Student: The target is a bacteriocin immunity protein from Lactobacillaceae: MFKTADKRKYLLDFLEKHPNLNHDEKKVISDTINSLNEPKVLPYREMTAMTNELQKLSLYGKLSDDGKILLKQLNRSNWFFGLYYNIRFFG

The starting binder is a nanobody, numbered sequentially along its chain: QVQLQESGGGLVQPGGSLRLSCAASGFTFSIVLMRWYRQAPGEEREFVAFILVKSGSTNYADSVKGRFTISRDNGKNTLYLQMNSLKPEDTAVYFCVADTYDYPASWGQGTQVTVSS

Co-folded model of the target and the binder:
């Protein structure tokens, strides 16, 4: 349901709007954008992997205020994505 | 679509400098992020640096921080990588990458950098 281009667009927009993201956060996001460019990628899996990396940064006290905003949006989006996906494909 | 052409690669001694260029053409006004990657023989592609087109914000791999500088010419759609204090481990093919908002990333053909005595 969610296209790879939609995920890439979201991440690029977030990078532009949040210049105060730290080095580690920028790297995690940029690596995810690169992964989303690969053929036959599963966008949901790549976004989940990024979420896990951001959660690791949070555990080590390395998440900036903007990184916390991203992580909150991803956690909400994973919930809404899962609900929306189930409705669209099973309902 | 965006087309990318790298140049400026070559052979240089350890401690030397090179400046790579990447000329962008086509739908260049849609570019939002430009990146440098590199690939040594037998290895996977490695992130080097990126620059956001609008804000100019940059980021670097730990291995090149302090030695490499990514920049853009606002009027010429040209991406640069200034590489100083070059080491043998910097030997690789260097790729320019452009991300657009609505299209998959475009990759250049690459330019060879060799750091050897």
């Amino acid at each position: 349901m969610f296209k790879t281009a939609d995920k890439r667009k979201y991440l690029l927009d977030f990078l532009e709007k949040h210049p105060n993201l730290n080095h580690d956060e920028k790297k995690v996001i940029s690596d995810t954008i690169n992964s989303l460019n690969e053929p036959k990628v599963l966008p949901y899996r790549e976004m989940t992997a990024m979420t896990n990396e951001l959660q690791k940064l949070s555990l080590y006290g390395k998440l900036s205020d903007d990184g916390k905003i991203l992580l909150k949006q991803l956690n909400r989006s994973n919930w809404f994505f899962g609900l929306y996906y189930n409705i669209r494909f099973f309902g | 679509q965006v087309q990318l052409q790298e140049s400026g690669g070559g052979l240089v001694q350890p401690g030397g400098s090179l400046r790579l260029s990447c000329a962008a053409s086509g739908f260049t006004f849609s570019i939002v992020l430009m990146r440098w990657y590199r690939q040594a023989p037998g290895e996977e592609r490695e992130f080097v640096a990126f620059i956001l087109v609008k804000s100019g914000s940059t980021n670097y791999a730990d291995s090149v921080k302090g030695r490499f500088t990514i920049s853009r010419d606002n009027g010429k759609n040209t991406l640069y990588l200034q590489m100083n204090s070059l080491k043998p481990e910097d030997t690789a093919v260097y790729f320019c990458v452009a991300d657009t908002y609505d299209y998959p990333a475009s990759w250049g053909q690459g330019t060879q950098v060799t750091v050897s005595s």

Tutor: Every structure and outcome we discuss is a model's prediction, not an experimental result.

Student: Will Val53 to Arg let the binder engage the target more strongly?

Tutor: No, far less strongly, by prediction. Val53, in the binder's CDR2 loop, only grazes the target's Glu16. Arginine might seem a natural partner for that acid, but the design has no reliable bound structure. Perhaps the long, charged side chain does not suit the loop.

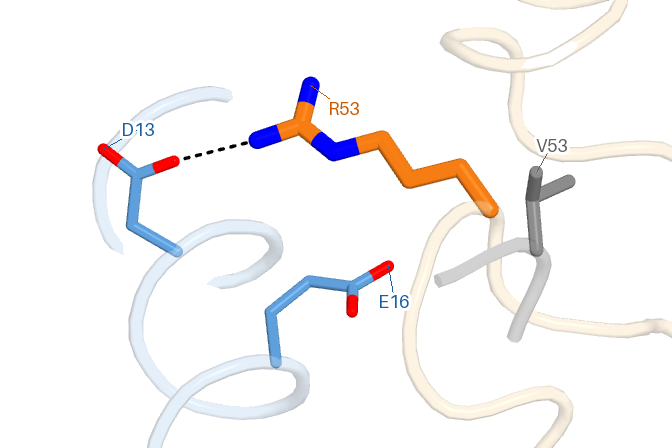
Val53 to Arg near target Asp13 and Glu16, with the old side chain gray, the new one orange and target residues blue. Throughout, dashed lines are the polar contacts of just the one model drawn; the text goes by what most predictions agree on, which may be fewer bonds.

Student: How does Val53 to Ser rate: better binder, worse binder, or equivalent?

Tutor: A far worse predicted binder. It too cannot be placed confidently on the target. Since both large and small polar replacements fail, valine may matter more for shaping CDR2 than for its slight contact with target Glu16.

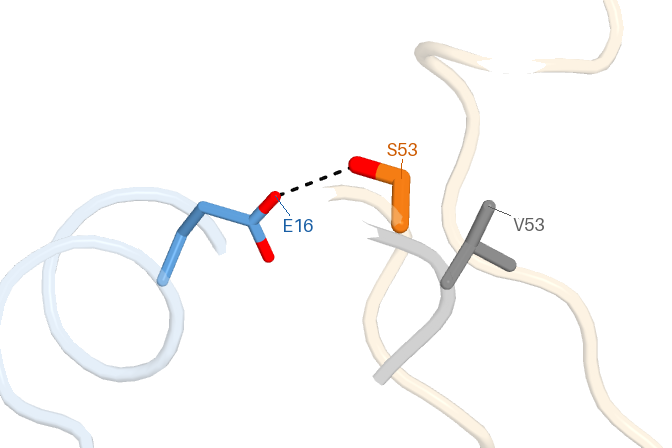
Val53 to Ser beside target Glu16.

Student: Do Lys54 to Glu and Thr58 to Gln together make a weaker binder?

Tutor: Yes, a much weaker one is predicted, with no dependable pose. In the incumbent, our best design so far, these CDR2 residues hydrogen-bond through their backbones to target Glu16 and Lys26, respectively. A new acid could repel Glu16, but the pair does not separate the two effects.

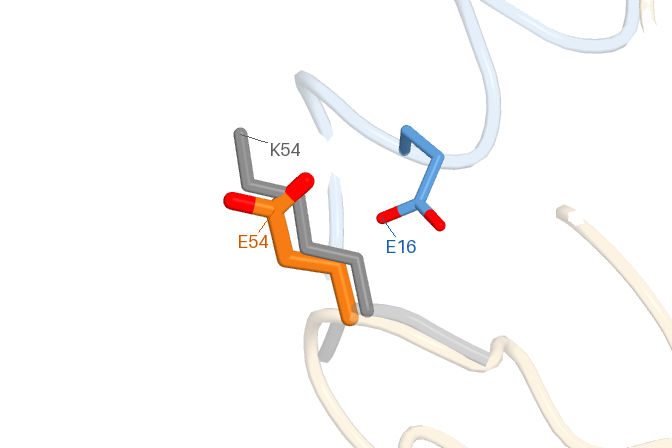
Lys54 to Glu beside target Glu16.

Student: Would Ser55 to Thr with Asp102 to Glu hurt how the binder sticks?

Tutor: No, they are predicted to help greatly, and both carry forward. In CDR2, Ser55 only brushes target Glu16, while Thr55 brushes Pro19 as well. In CDR3, Glu102 keeps the salt bridge to target Lys9 with a longer side chain. The binder's Tyr101 also gains a hydrogen bond to target Glu16. These modest changes hardly explain so large a gain, and neither substitution can take the credit alone.

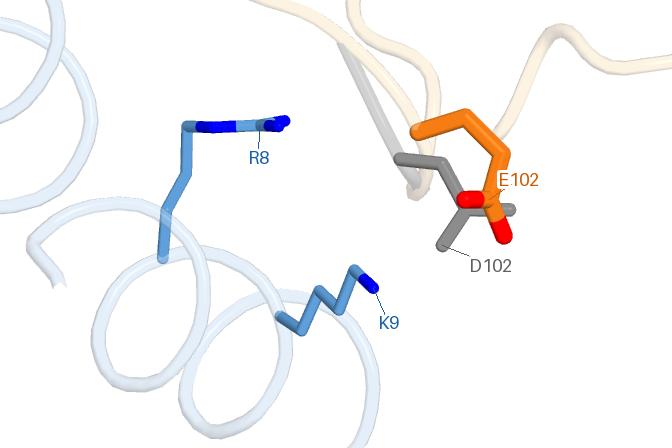
Asp102 to Glu with target Arg8 and Lys9.

Student: Will Ser57 to Asn make this new incumbent engage more strongly?

Tutor: Yes, more strongly in the model, so Asn57 stays. Serine at this CDR2 position hydrogen-bonds to target Lys26. Asparagine keeps that bond and adds one to the backbone of Pro19, in a target loop. Its amide can both donate and accept hydrogen bonds, which probably lets it bridge the two.

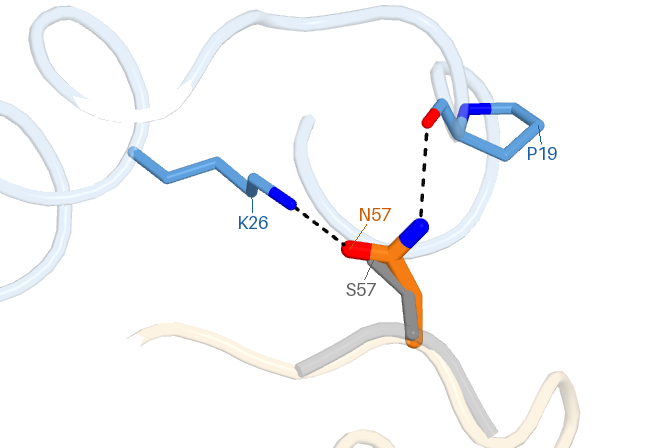
Ser57 to Asn with target Pro19 and Lys26.

Student: Evaluate Phe50 to Leu with Asp99 to Trp: better, worse, or equivalent?

Tutor: Far worse in predicted binding, with no trustworthy pose. Phe50 in CDR2 rests against target Lys26 and Ser30, while Asp99 in CDR3 touches target Leu12 and hydrogen-bonds to Asn37. Leucine gives up the broad ring, and tryptophan replaces a small acid with considerable bulk. Either could be responsible.

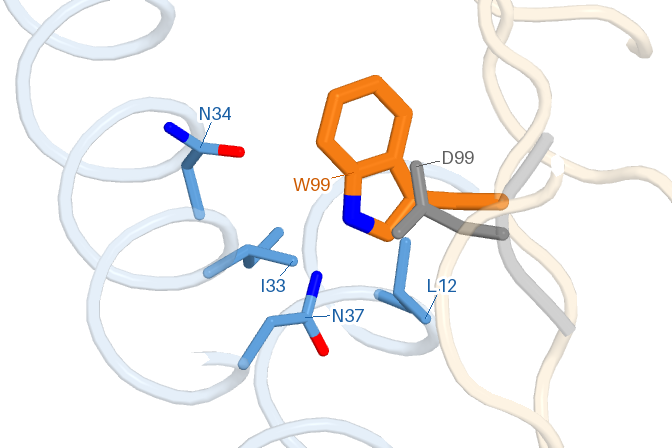
Asp99 to Trp among target Leu12, Ile33, Asn34 and Asn37.

Student: Can you tell me whether Lys54 to Asp weakens the binder?

Tutor: Yes, it is predicted to be far weaker. The incumbent's Lys54 lies against target Glu16, and with aspartate no convincing complex emerges. Putting a negative charge beside that glutamate plausibly causes repulsion, which also fits the earlier design containing Glu54.

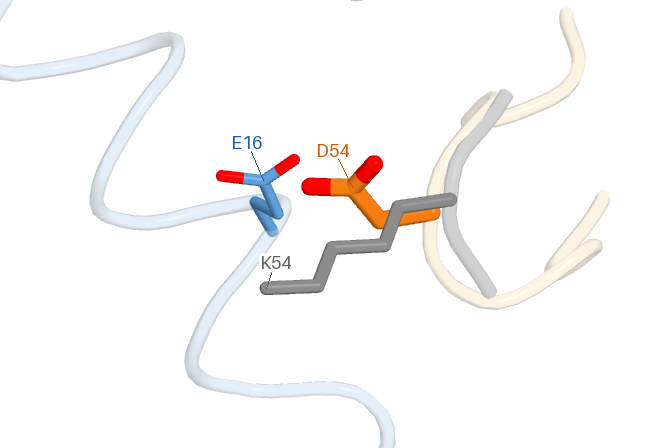
Lys54 to Asp, overlaid on the incumbent's pose, beside target Glu16.

Student: Would Thr55 to His hurt binding?

Tutor: Yes, it's predicted to hurt badly. Threonine only skims target Glu16, whereas histidine bonds to its backbone and leans on Pro19. Binder Asp99 gains a salt bridge to target Arg8, and binder Tyr101 a hydrogen bond to target Asp13. However, the binder's Val32 and Leu52 lose their packing against target Leu12 and Glu16, and its Asn59 loses a bond to the target's His23 backbone. The ring may shift the binder, costing more than the new contacts repay.

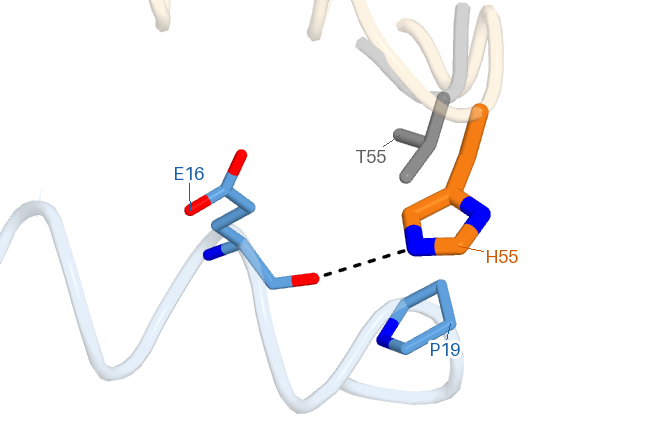
Thr55 to His with target Glu16 and Pro19.

Student: Will Leu33 to Phe plus Thr100 to Trp strengthen engagement?

Tutor: No, the computed engagement is far weaker, and the binder's placement is uncertain. Leu33 in CDR1 makes a hydrophobic contact with target Leu12, and the backbone of Thr100 in CDR3 bonds to target Arg8. Two larger aromatics may crowd this helix, though their effects are not separated here.

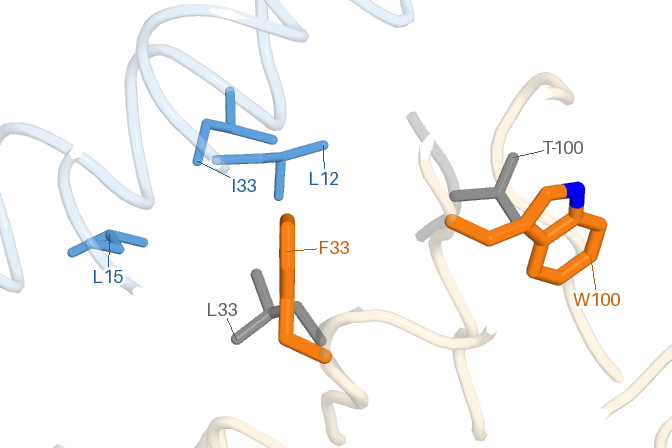
Leu33 to Phe and Thr100 to Trp, overlaid on the incumbent's pose, with target Leu12, Leu15 and Ile33.

Student: Is Asn57 to Ile with Asn59 to Ile better, worse, or equivalent?

Tutor: Far worse, the model says, and without a reliable pose. These CDR2 amides supply a cluster of hydrogen bonds: Asn57 to target Pro19 and Lys26, and Asn59 to both the side chain and backbone of target His23. Isoleucine's side chain can make none of them, a likely reason the pair fails.

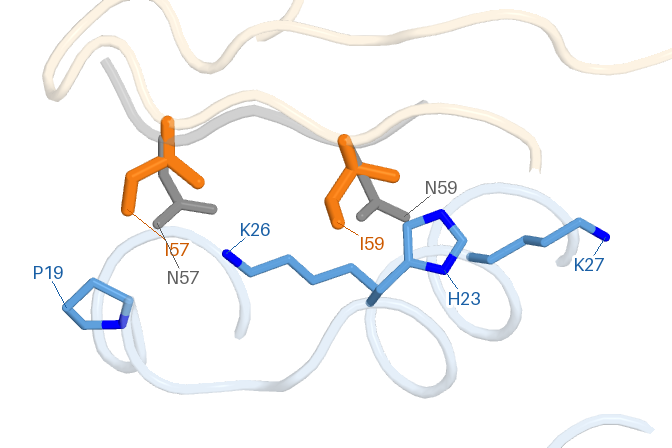
Asn57 to Ile and Asn59 to Ile with target Pro19, His23, Lys26 and Lys27.

Student: I wonder whether Asn57 to Ser with Ala105 to Glu makes a weaker binder.

Tutor: Yes, far weaker by prediction, with no settled pose. Returning to serine presumably gives up the bond to target Pro19, undoing an earlier gain. Ala105 in CDR3 bonds through its backbone to target Asn37, and a longer, charged side chain there may add to the damage.

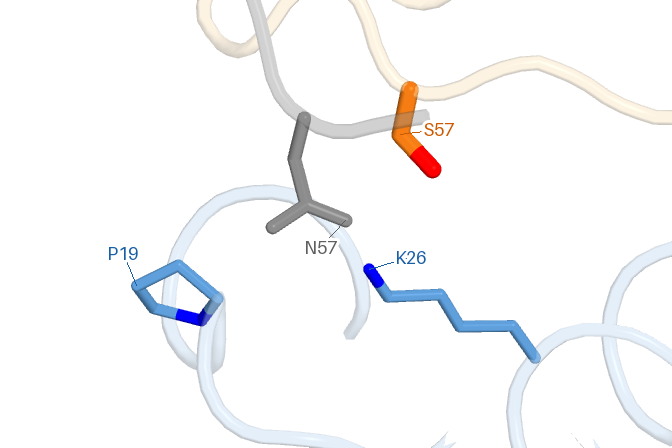
Asn57 to Ser with target Pro19 and Lys26.

Student: Would Leu33 to Phe alone hurt how it sticks?

Tutor: Yes, it's expected to hurt severely. Even without Trp100, the model cannot place this design with confidence. Phenylalanine is still hydrophobic, so the trouble is probably shape: its rigid ring may not fit where leucine meets target Leu12.

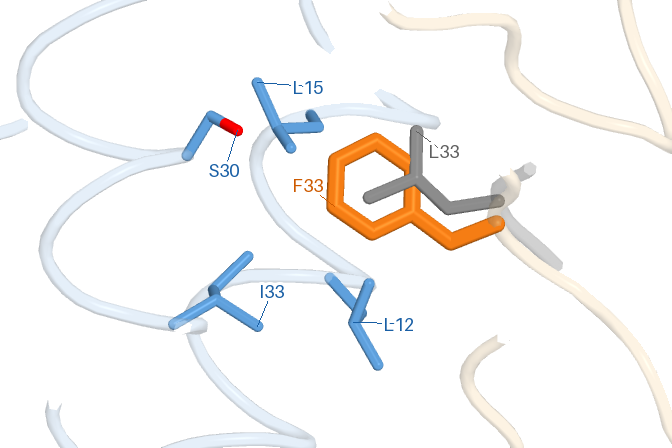
Leu33 to Phe among target Leu12, Leu15, Ser30 and Ile33.

Student: Will Ala105 to Asn let it engage more strongly?

Tutor: No, much less strongly in the prediction. Asn105 keeps the backbone bond to target Asn37, packs against that residue and adds a hydrogen bond to target Asn34. But binder Arg35 trades its own bond with Asn34 for one to the target's Ser30 backbone. The binder's Tyr37 and Lys54 also lose their packing against target Asn34 and Glu16. The new amide seems to displace established partners.

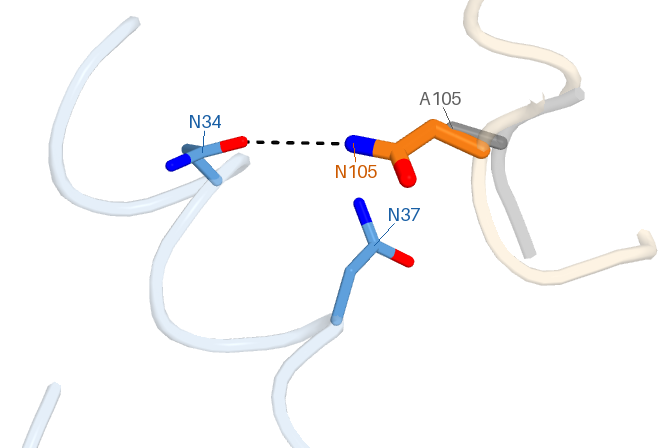
Ala105 to Asn with target Asn34 and Asn37.

Student: Evaluate Phe50 to Ile: better binder, worse, or equivalent?

Tutor: A far worse binder, as modelled, with no credible pose. Phe50 spreads across Lys26 and Ser30 on a target helix. A smaller, branched side chain probably cannot cover that surface as a flat ring does, consistent with the design containing Leu50.

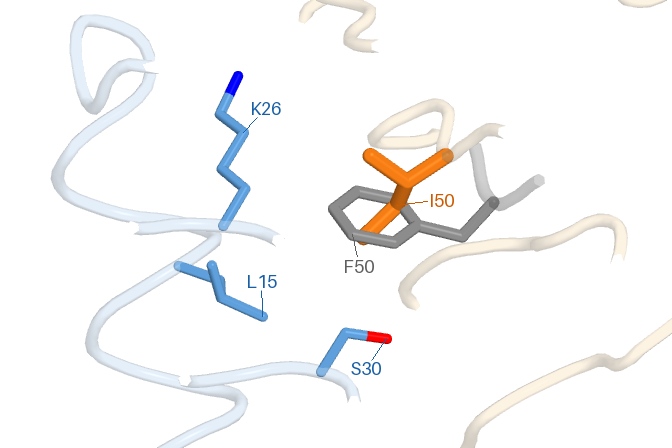
Phe50 to Ile with target Leu15, Lys26 and Ser30.

Student: Does Asn59 to Glu make this a weaker binder?

Tutor: Yes, a far weaker one is predicted. Glutamate still lies against target His23 and Lys26, keeps the bond to the histidine side chain and even gains a salt bridge to Lys26. It loses the bond to the His23 backbone, however. Asparagine can donate a hydrogen to a backbone carbonyl and a carboxylate cannot, which may matter more than pairing charges.

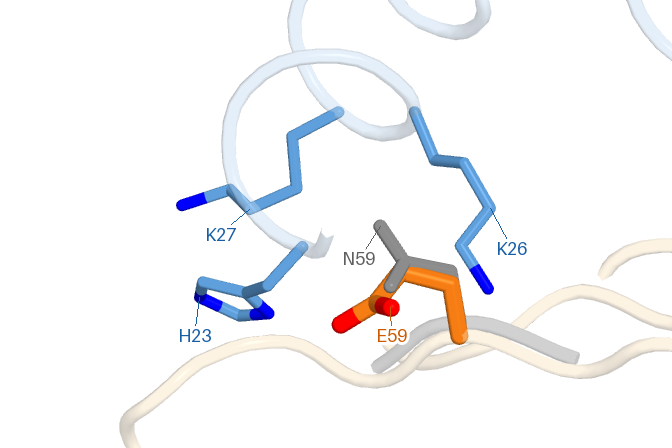
Asn59 to Glu with target His23, Lys26 and Lys27.

Student: Would Leu33 to Val hurt its hold on the target?

Tutor: Yes, it's predicted to hurt a great deal, leaving no clear binding pose. Valine may be too short to reach target Leu12 as leucine does. With phenylalanine failing as well, this position seems to need a closely matched size and shape.

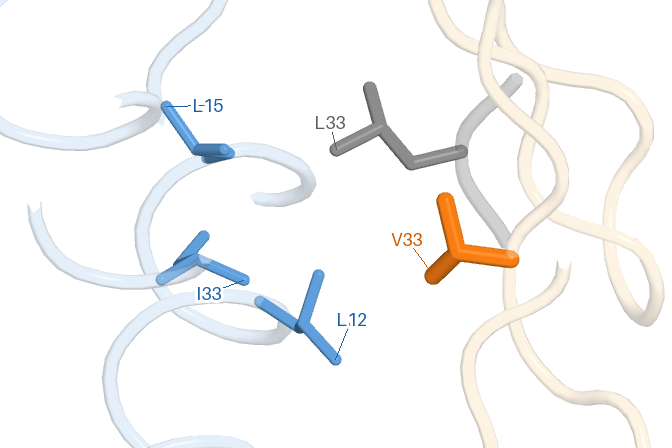
Leu33 to Val with target Leu12, Leu15 and Ile33.

Student: Will Phe50 to Ile with Leu52 to Tyr give stronger engagement?

Tutor: No, far weaker in the model, again without a dependable pose. Leu52 in CDR2 sits against target Leu15 and Glu16, where tyrosine would add bulk. Since Ile50 already fails alone, we learn only that Tyr52 does not rescue it.

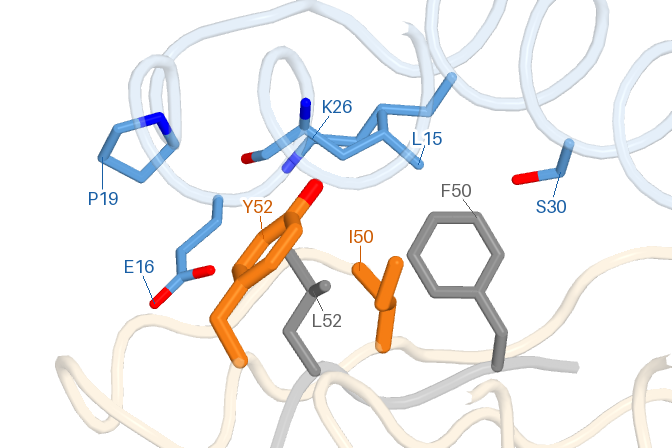
Phe50 to Ile and Leu52 to Tyr with target Leu15, Glu16, Pro19, Lys26 and Ser30.

Student: How does Arg35 to Tyr rate: better, worse, or equivalent?

Tutor: A far worse predicted binder. The incumbent's Arg35, in CDR1, hydrogen-bonds to Asn34 on a target helix, and with tyrosine the model finds no convincing way to seat the binder. A stiff ring probably cannot follow the path of arginine's flexible chain to that partner.

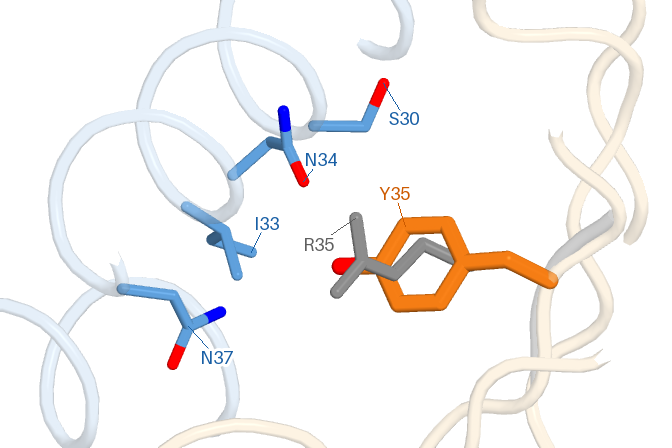
Arg35 to Tyr, overlaid on the incumbent's pose, with target Ser30, Ile33, Asn34 and Asn37.

Student: Could you tell me if Leu52 to Val makes a weaker binder?

Tutor: Not weaker; it is predicted to be stronger, in fact, and becomes the incumbent. Valine keeps the contact with target Glu16 but gives up Leu15. The binder's Leu33 now reaches that leucine, and its Asn57 settles against target Pro19. A shorter side chain may let its neighbors fit more closely.

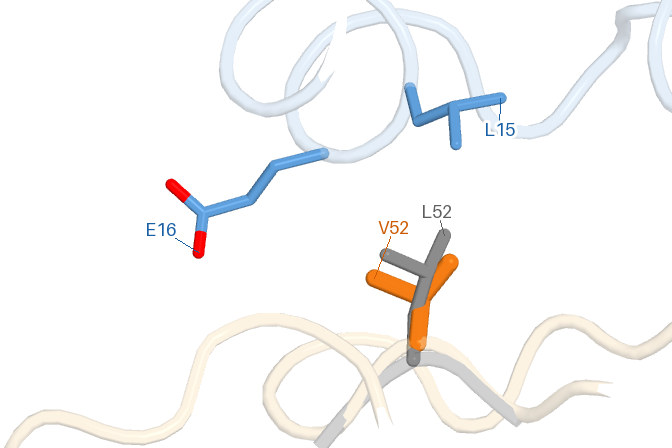
Leu52 to Val with target Leu15 and Glu16.

Student: Which design is best overall?

Tutor: The one combining Leu52 to Val, Ser55 to Thr, Ser57 to Asn and Asp102 to Glu. It is predicted to bind far better than the start, with a confidently modelled interface. Its sequence is: QVQLQESGGGLVQPGGSLRLSCAASGFTFSIVLMRWYRQAPGEEREFVAFIVVKTGNTNYADSVKGRFTISRDNGKNTLYLQMNSLKPEDTAVYFCVADTYEYPASWGQGTQVTVSS

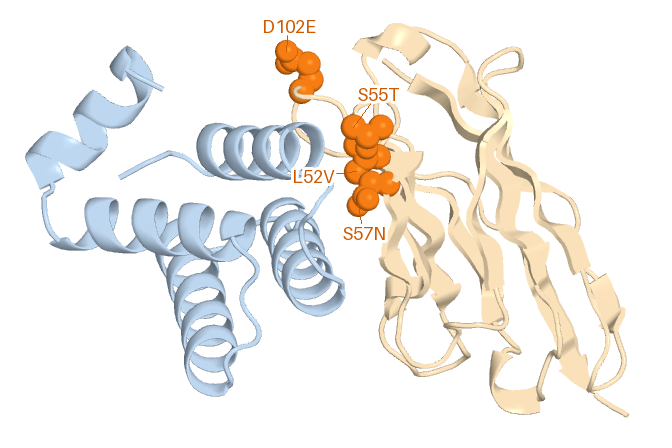
The whole final complex, with the target pale blue, the binder pale orange and side chains that differ from the start as orange spheres.

Student: So what does this target want from a binder?

Tutor: The predictions favor closely fitted hydrophobic side chains against its helices: binder Leu33 on target Leu12 and Leu15, the Phe50 ring across target Leu15, Lys26 and Ser30, and a compact Val52 beside target Glu16. They favor amides at binder positions 57 and 59, bonding to target Pro19, His23 and Lys26, and Arg35 reaching target Asn34. In CDR3, Asp99 pairs with target Arg8, and Tyr101 covers target Lys9 and Leu12. The binder's Thr55 and Glu102 are favored as a pair.

They weigh against an acid at binder position 54, polar replacements for Val53, resizing Leu33, losing the ring at 50 and adding bulk at 55 or 105. In these models, an extra hydrogen bond or salt bridge is a poor trade when it disturbs the bonds already in place.